# Editing a nanobody against a TfoX N-terminal domain-containing protein

The target is a TfoX N-terminal domain-containing protein: MTISPGHEQFVEYVVDLSQVIGPVYSKRMFGGHGIFLEGVMFGLVFNSTLYFKVDSDSRERYVSRGLDPFSYERKGKTTNLNYYQAPEEVLDDLNHERLE

The starting nanobody, numbered sequentially along its chain: QVQLVETGGGLVQAGGSLRLSCAASGNTSNIKSMGWFRQAPGKQRELVAAILLRVKEIYADSVKGRFTISRDNTKGSVYLQMNSLKPEDTAVYYCAALQSLGRGQFADYWGRGTQVTVSS

This is the structural model for those sequences.
């Protein structure tokens, strides 16, 4: 899998805008980048698309909007990671804000 | 500039509820992430809850299931519903906001805080 130059810029943008909760960082995983705070992954950027970790309380907000879960294929097996695509308005806001 | 003003603090008995509000004024259109922090006497300020990138809710373990953060994206206001309050929740609660891109700062703006006191 090839990571585009725009993907890495987007990862840096997501990390920077998450700093309100503390020293957020990224690591390569699942063919993209995991987004972490203090060793706990809460986000994932894959193919320039941002996904957020969900729990039983938050999952319905994503499902009801038709947002897709992240799926990871390895050796023909599909694994779901309890991460759902961020709503489009988040992505539009992020792109708009980069226009300084 | 952005100004943040917290309201809704006060004295409440253990087991009770309070709702904190953070009103944002000024140039608020670019606020991306907002949160609530608290500081008890003799302790360091700690994260209570935040909304990242207008969508992702993050909670401290100590408040999960009891506190709920929400945001009015139209007004740029953020709220903290605090249920099942305990004496350990006694603190000054601060609202914080992040507006700047690429600066590596945790928050650009802080409110003056509102006192929450939970009596046993």
């Amino acid at each position: 899998m090839t990571i585009s130059p725009g993907h890495e810029q987007f990862v840096e943008y997501v990390v920077d805008l998450s700093q309100v909760i503390g020293p957020v960082y990224s690591k390569r995983m699942f063919g993209g980048h995991g987004i972490f705070l203090e060793g706990v992954m809460f986000g994932l950027v894959f193919n320039s698309t941002l996904y957020f970790k969900v729990d039983s309380d938050s999952r319905e907000r994503y499902v009801s909007r038709g947002l897709d879960p992240f799926s990871y294929e390895r050796k023909g097996k599909t694994t779901n990671l309890n991460y759902y695509q961020a709503p489009e308005e988040v992505l539009d806001d992020l792109n708009h804000e980069r226009l300084e | 500039q952005v100004q943040l003003v917290e309201t809704g603090g006060g004295l409440v008995q253990a087991g009770g509820s309070l709702r904190l509000s953070c009103a944002a004024s000024g140039n608020t259109s670019n606020i991306k992430s907002m949160g609530w922090f608290r500081q008890a006497p003799g302790k360091q300020r700690e994260l209570v809850a935040a909304i990242l990138l207008r969508v992702k809710e993050i909670y401290a373990d100590s408040v999960k299931g009891r506190f709920t953060i929400s945001r009015d994206n139209t007004k740029g206001s953020v709220y903290l519903q605090m249920n099942s309050l305990k004496p350990e929740d006694t603190a000054v609660y601060y609202c914080a906001a992040l507006q700047s891109l690429g600066r590596g700062q945790f928050a650009d703006y802080w409110g003056r805080g509102t006192q929450v006191t939970v009596s046993s």

All structures and outcomes here come from computation, and none has been measured in an experiment.

## p.Lys32Asn + p.Ile58Leu

Q: With p.Lys32Asn + p.Ile58Leu, would you predict a stronger or weaker binder?

A: Weaker. The edits remove a charge from CDR1 and reshape a hydrophobic side chain in CDR2. Neither design docks convincingly, so contacts cannot explain the difference. The starting nanobody remains the incumbent, the best design so far.

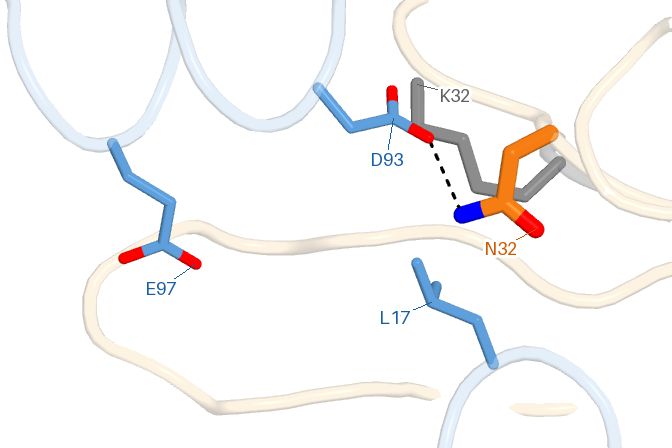
The p.Lys32Asn edit, with the old side chain in gray, the new one in orange, and target Leu17, Asp93 and Glu97 in blue. Here and below, any dashes link polar atoms that lie close in one sampled model; the description keeps to bonds found in a majority of the models.

## p.Ser29Asp + p.Val55Ala + p.Gly102Ala

Q: Is the p.Ser29Asp + p.Val55Ala + p.Gly102Ala mutant predicted to bind more tightly than the incumbent?

A: No, predicted binding is weaker. With an edit in each CDR, the nanobody still has no reliable placement on the target, and the cause is unclear.

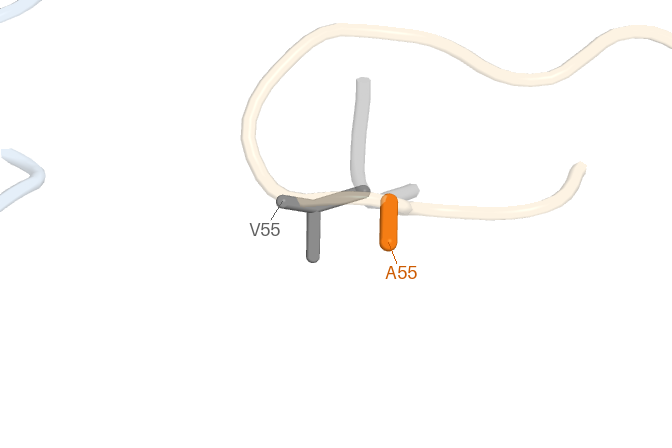
The p.Val55Ala edit, with the old binder laid onto the new pose and no target residue near enough to draw.

## p.Ala50Leu

Q: What is the expected binding outcome of p.Ala50Leu?

A: Probably diminished binding. Leucine adds bulk at the start of CDR2 and might crowd its neighbors, but without a trustworthy pose that is only a guess. Alanine stays.

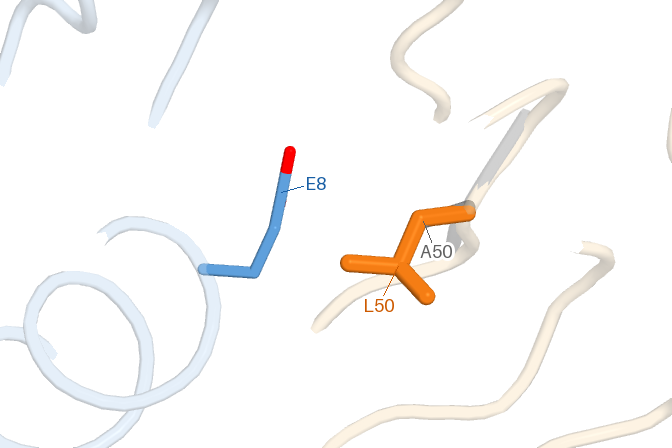
The p.Ala50Leu edit near target Glu8, with the old binder laid onto the new pose.

## p.Met34Gln

Q: How does p.Met34Gln change predicted binding?

A: It boosts it greatly, and this mutant becomes the incumbent. The nanobody now has a credible pose, yet its Gln34, in CDR1, only grazes target Val20. So little contact does not explain the gain. This position usually points into an antibody domain's core, so glutamine may act indirectly by changing how the loops sit.

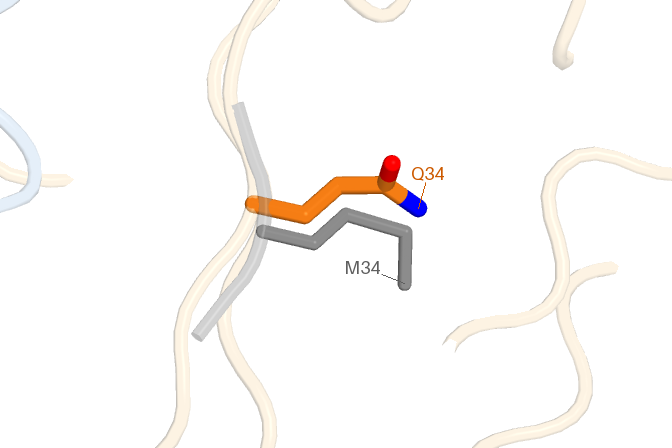
The p.Met34Gln edit, with no target residue near enough to draw.

## p.Leu52Val + p.Leu53Tyr + p.Arg54Ser

Q: Would you expect p.Leu52Val + p.Leu53Tyr + p.Arg54Ser to loosen the binder's hold?

A: Yes, the predicted hold loosens sharply, and the edits are dropped. In the incumbent's CDR2, Leu52 rests against target Ser18, Ile21 and Phe42, while Leu53 meets target Val14, Leu17 and Val90. Binder Arg54 just brushes target Asp93. The mutant no longer docks reliably, perhaps because shrinking one leucine and enlarging the other spoils the fit to a mostly hydrophobic surface.

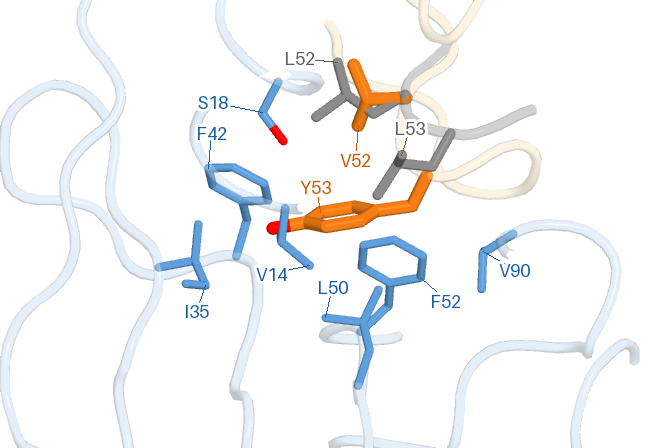
The p.Leu53Tyr + p.Leu52Val edits laid onto the earlier pose, with target residues including Val14, Ser18, Phe42 and Val90.

## p.Asn27Trp + p.Leu101Gly + p.Phe106Leu

Q: What is the expected affinity change for p.Asn27Trp + p.Leu101Gly + p.Phe106Leu?

A: A decrease, so the incumbent stays. Binder positions 27 (CDR1) and 101 (CDR3) make no lasting contact before or after. Phe106, in CDR3, shares a backbone hydrogen bond with target Val20 and lies against Gly22, whereas Leu106 meets target Asp16 and Leu17 in a shifted pose. Binder Leu53 gains target Phe52 and Leu94, but binder Lys32 leaves target Asp93. No single edit can be blamed.

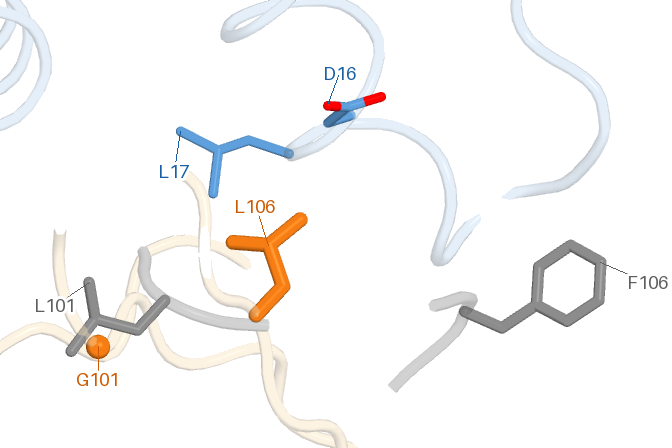
The p.Phe106Leu + p.Leu101Gly edits with target Asp16 and Leu17, the old binder laid onto the new pose.

## p.Leu98Val

Q: If p.Leu98Val were made, would you predict a stronger or weaker binder?

A: Weaker, so leucine stays. Leu98 in CDR3 touches target Leu17, and valine touches both Leu17 and Val20. Again binder Leu53 gains target Phe52 and Leu94 while binder Lys32 loses target Asp93. The contacts do not clearly explain the loss, though the shorter, beta-branched valine may seat the loop less well.

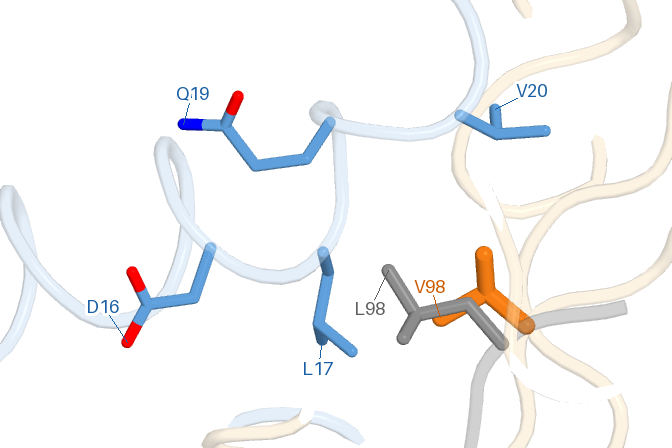
The p.Leu98Val edit beside target Asp16, Leu17, Gln19 and Val20.

## p.Ser100Arg + p.Phe106Tyr + p.Asp108Arg

Q: Is the p.Ser100Arg + p.Phe106Tyr + p.Asp108Arg mutant predicted to bind more tightly than the incumbent?

A: Yes, and all three CDR3 edits are carried forward. Where binder Ser100 hardly reaches target Leu17, Arg100 lies against target Tyr13, Leu17 and Asp93 and forms a salt bridge with Glu97. Binder Tyr106 trades the backbone bond to target Val20 for a hydrogen bond to Asp16. Binder Arg108 bonds to the backbone of target Gln19, where aspartate had no stable contact. Added positive charge plausibly suits this acidic target, though the credit cannot be divided.

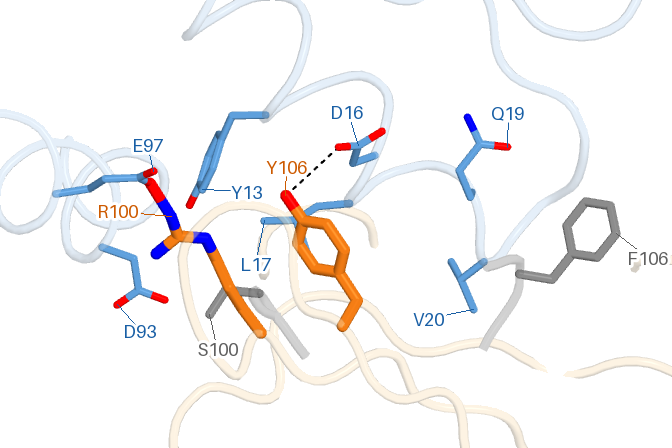
The p.Ser100Arg + p.Phe106Tyr edits, with target residues including Tyr13, Asp16, Leu17, Asp93 and Glu97.

## p.Arg108Thr

Q: What is the expected binding outcome of p.Arg108Thr?

A: Probably unchanged binding. Threonine at this CDR3 position gives up the hydrogen bond to the backbone of target Gln19 and puts nothing in its place, suggesting that the bond is worth little. The incumbent keeps arginine.

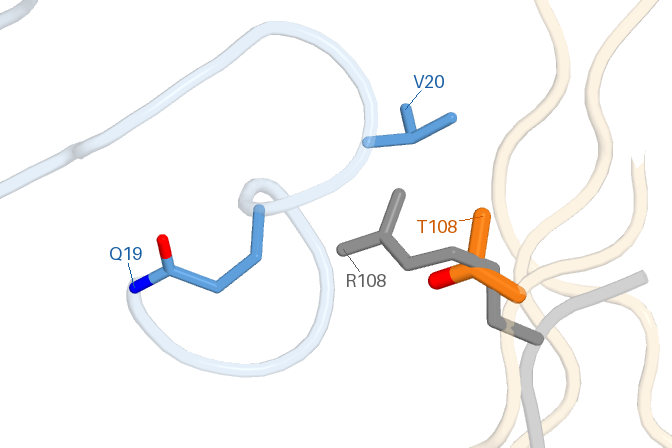
The p.Arg108Thr edit near target Gln19 and Val20.

## p.Ile58Met + p.Arg108Lys

Q: Briefly, what does p.Ile58Met + p.Arg108Lys do to predicted binding?

A: It boosts it, and both edits join the incumbent. Met58 in CDR2 touches target Ile21 and Phe42, just as isoleucine does. Binder Lys108 leans on target Val20 in place of the bond to Gln19, and binder Arg103 stops packing against target Glu97. These contacts offer no clear explanation, but flexible methionine may fit the hydrophobic patch more comfortably.

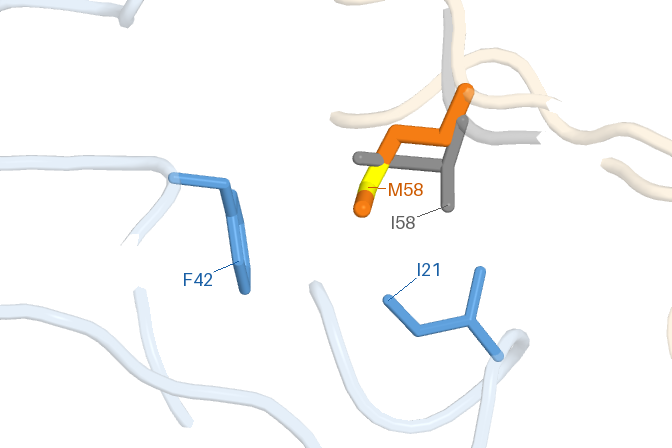
The p.Ile58Met edit beside target Ile21 and Phe42.

## p.Ala97Pro + p.Arg103Asn

Q: Would you expect p.Ala97Pro + p.Arg103Asn to loosen the hold on the target?

A: Yes, the modelled hold is far looser, and neither CDR3 edit is kept. Binder Arg103 touches target Gln9 and makes a backbone hydrogen bond to Glu97, while asparagine has no lasting partner. Binder position 97 stays out of steady contact either way, but proline could distort the base of the loop. The pose shifts, and binder Ser33 loses its hydrogen bond to the backbone of target Leu17.

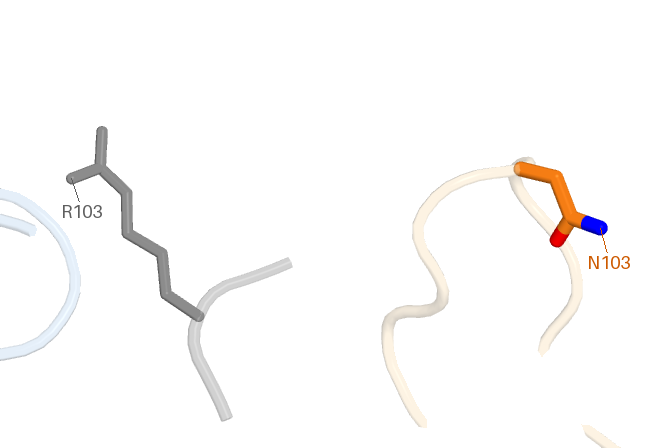
The p.Arg103Asn edit, with the old binder laid onto the new pose and no target residue near enough to draw.

## p.Asn30Tyr + p.Glu57Gln + p.Lys108Met

Q: What affinity change is expected for p.Asn30Tyr + p.Glu57Gln + p.Lys108Met?

A: None to speak of, so the incumbent stands. Position 30 in CDR1 still touches target Asp93, and position 108 in CDR3 still touches target Val20. In CDR2, Gln57 turns a salt bridge with target Arg61 into a hydrogen bond, while binder Lys32 gains a hydrogen bond to target Tyr13. Small losses and gains may cancel.

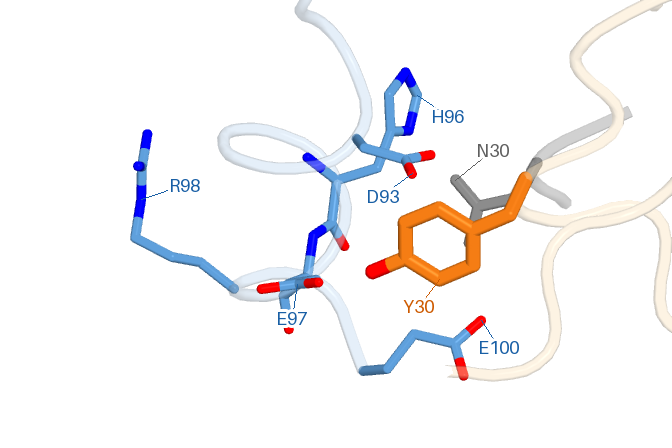
The p.Asn30Tyr edit with target Asp93, His96, Glu97, Arg98 and Glu100.

## p.Asn30Ser + p.Lys56Leu + p.Lys108Arg

Q: Would you predict that p.Asn30Ser + p.Lys56Leu + p.Lys108Arg gives a stronger or weaker binder?

A: Stronger, making this the new incumbent. Lys56 in CDR2 lies against target Phe52 and bonds to the backbone of Lys53, whereas Leu56 nestles among target Phe52, Ala86 and Val90. That nonpolar setting plausibly suits leucine better. Binder Ser30 lets go of target Asp93, which gains a salt bridge with binder Arg54, and binder Arg108 restores the bond to target Gln19. Any of these changes may contribute.

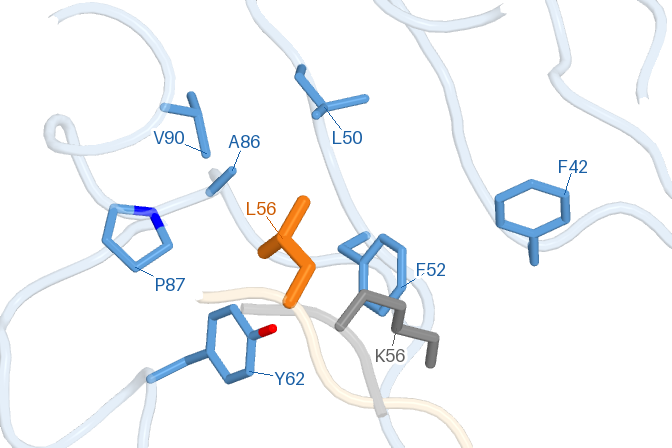
The p.Lys56Leu edit among target residues including Phe42, Phe52, Ala86 and Val90.

## p.Leu56Arg + p.Ala96Arg

Q: Is the p.Leu56Arg + p.Ala96Arg mutant expected to bind more tightly than the incumbent?

A: No, predicted binding is much weaker, and the edits are discarded. The mutant has no dependable pose. Binder Arg56 would bring a charge to the patch of target Phe52, Ala86 and Val90 that leucine covers. At the base of CDR3, Ala96 only skims target Val20, and there may be no room for arginine. Either edit could be responsible.

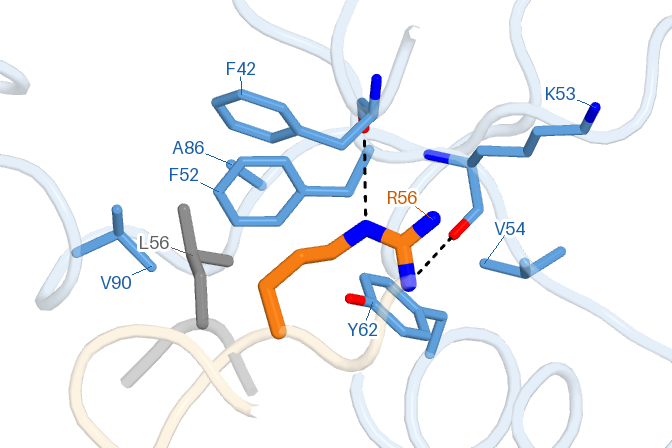
The p.Leu56Arg edit with target residues including Phe52, Lys53, Ala86 and Val90.

## p.Lys32Tyr + p.Leu56Ile + p.Arg108Gln

Q: What binding outcome is expected from p.Lys32Tyr + p.Leu56Ile + p.Arg108Gln?

A: Probably greatly diminished binding, so the incumbent remains. In CDR1, Tyr32 replaces lysine's salt bridge to target Glu97 with a hydrogen bond and packing. Binder Ile56 keeps target Phe52 but misses Ala86 and Val90, and binder Gln108 swaps target Gln19 for Val20. Binder Arg100 also loses a salt bridge with target Asp16. Both charge pairing and shape appear to suffer.

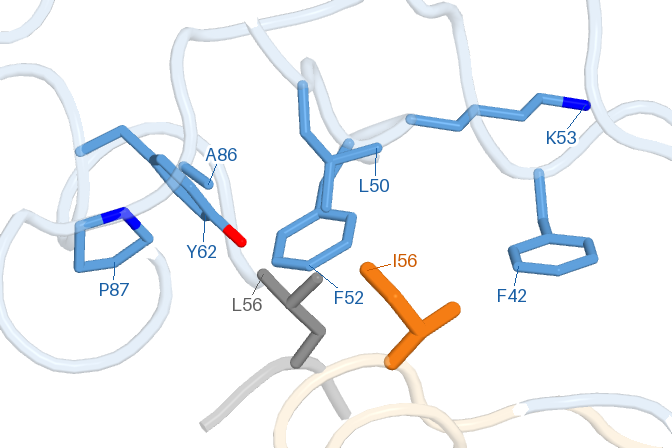
The p.Leu56Ile edit with target residues including Phe42, Phe52, Ala86 and Pro87.

## p.Lys32Ala + p.Leu52Phe + p.Arg54Asn

Q: In short, how does p.Lys32Ala + p.Leu52Phe + p.Arg54Asn change computed binding?

A: It erodes it severely, and nothing is carried forward. The edits remove the charges that pair binder Lys32 with target Glu97 and binder Arg54 with target Asp93. They also put a ring where binder Leu52 fits against target Ser18, Phe42 and Phe52. Lost attraction and crowding are both plausible, but the mutant's placement is too uncertain to tell.

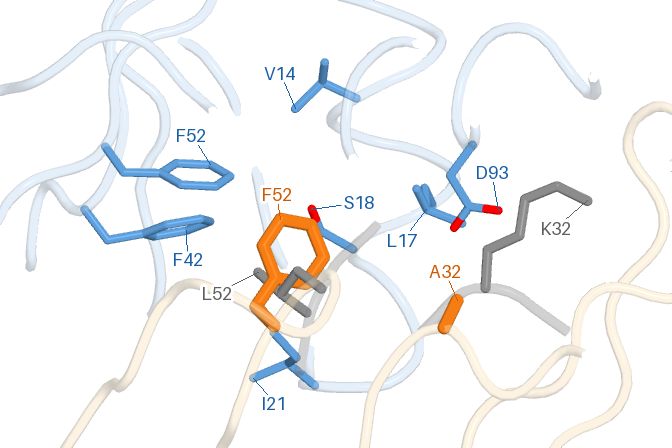
The p.Leu52Phe + p.Lys32Ala edits, with target residues including Ser18, Phe42, Phe52 and Asp93.

## p.Ser33Thr + p.Leu98Gln + p.Arg100Lys

Q: Would you expect p.Ser33Thr + p.Leu98Gln + p.Arg100Lys to loosen the nanobody's grip?

A: Yes, the predicted grip is far looser, so the incumbent holds. Thr33 in CDR1 preserves serine's contacts. In CDR3, Gln98 keeps leucine's neighbors and adds hydrogen bonds to the target backbone at Asp16, Gln19 and Val20, while Lys100 pairs with target Glu97 instead of Asp16. The pose shifts, and binder Arg54 loses its bridge to target Asp93. The new bonds may not repay the cost of burying a polar amide.

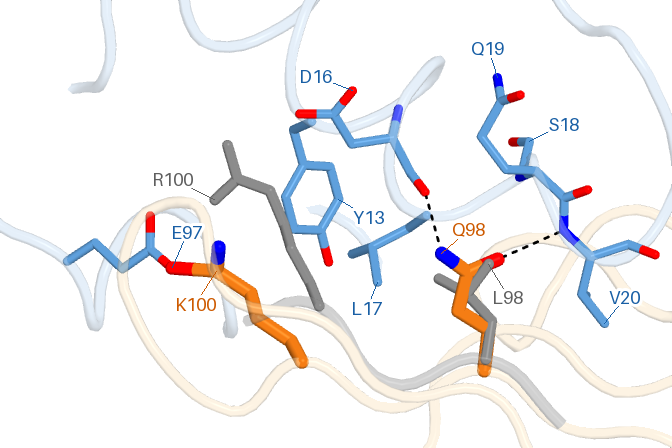
The p.Leu98Gln + p.Arg100Lys edits, with target residues including Asp16, Leu17, Gln19, Val20 and Glu97.

## p.Lys32Phe + p.Leu52Val + p.Met58Tyr

Q: What is the expected affinity change for p.Lys32Phe + p.Leu52Val + p.Met58Tyr?

A: A large decrease, and the edits are dropped. Binder Phe32 touches target Leu17, Asp93 and Glu97 but cannot form lysine's salt bridge. In CDR2, Val52 retains only target Ser18, and Tyr58 meets target Ile21 and Leu37. Both positions lose target Phe42 and Phe52, suggesting a poorer fit to the aromatic patch even though neighboring CDR2 residues move onto it.

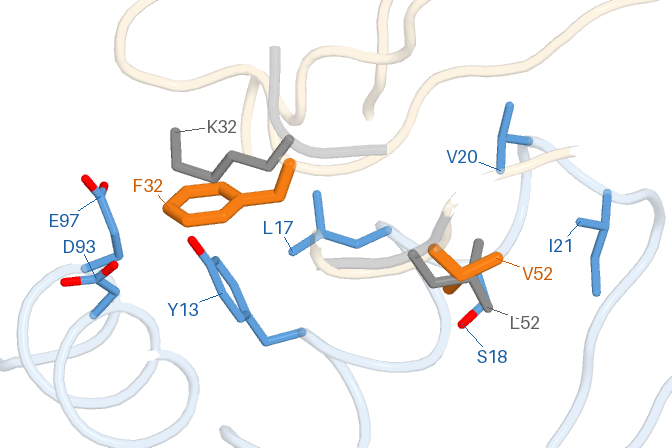
The p.Leu52Val + p.Lys32Phe edits, with target residues including Leu17, Ser18, Asp93 and Glu97.

## The resulting design

The best design carries p.Asn30Ser + p.Met34Gln + p.Lys56Leu + p.Ile58Met + p.Ser100Arg + p.Phe106Tyr + p.Asp108Arg. It has a confidently modelled interface and is predicted to bind far better than the start.

Its sequence: QVQLVETGGGLVQAGGSLRLSCAASGNTSSIKSQGWFRQAPGKQRELVAAILLRVLEMYADSVKGRFTISRDNTKGSVYLQMNSLKPEDTAVYYCAALQRLGRGQYARYWGRGTQVTVSS

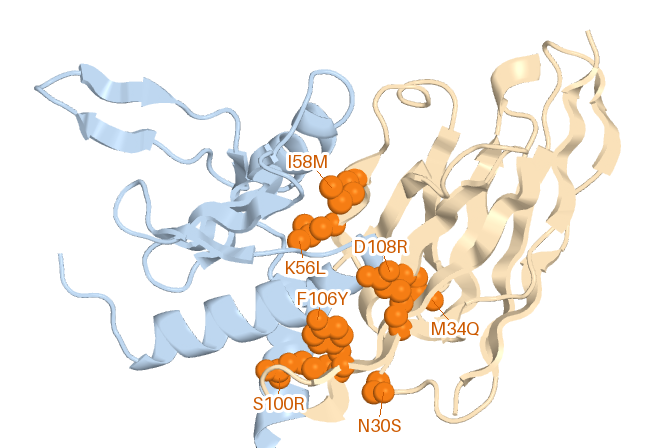
The whole final complex, with the target in pale blue, the binder in pale orange and the side chains that differ from the start as orange spheres.

## What this target wants from a binder

The predictions favor a hydrophobic center ringed by complementary charges. Binder Leu52, Leu53, Leu56 and Met58 cover a surface that includes target Leu17, Ile21, Phe42, Phe52 and Val90, with framework Phe37 and Leu47 also meeting Ile21. Binder Leu98 lies against target Leu17, Gln19 and Val20.

Around that center, binder Lys32, Arg54, Arg100 and Arg103 pair with target Glu97, Asp93, Asp16 and Glu12, respectively. Binder Glu57 and Lys64 likewise pair with target Arg61 and Asp55. Binder Ser33, Gly104 and Tyr106 add hydrogen bonds along the target helix from Asp16 to Gln19.

Edits made alone give the clearest guidance. In the binder, the predictions strongly favor glutamine over methionine at 34, prefer leucine to valine at 98 and alanine to leucine at 50, and accept either arginine or threonine at 108.

Combined edits argue more tentatively against removing the binder's positive charges at 32, 54 and 103, resizing its leucines at 52 and 53, or putting charge or beta-branching at 56. They also disfavor tyrosine at 58, and arginine, proline and glutamine at 96, 97 and 98, respectively. Extra contacts alone are a poor guide to predicted binding, which appears to depend on keeping the hydrophobic fit and the surrounding salt bridges together.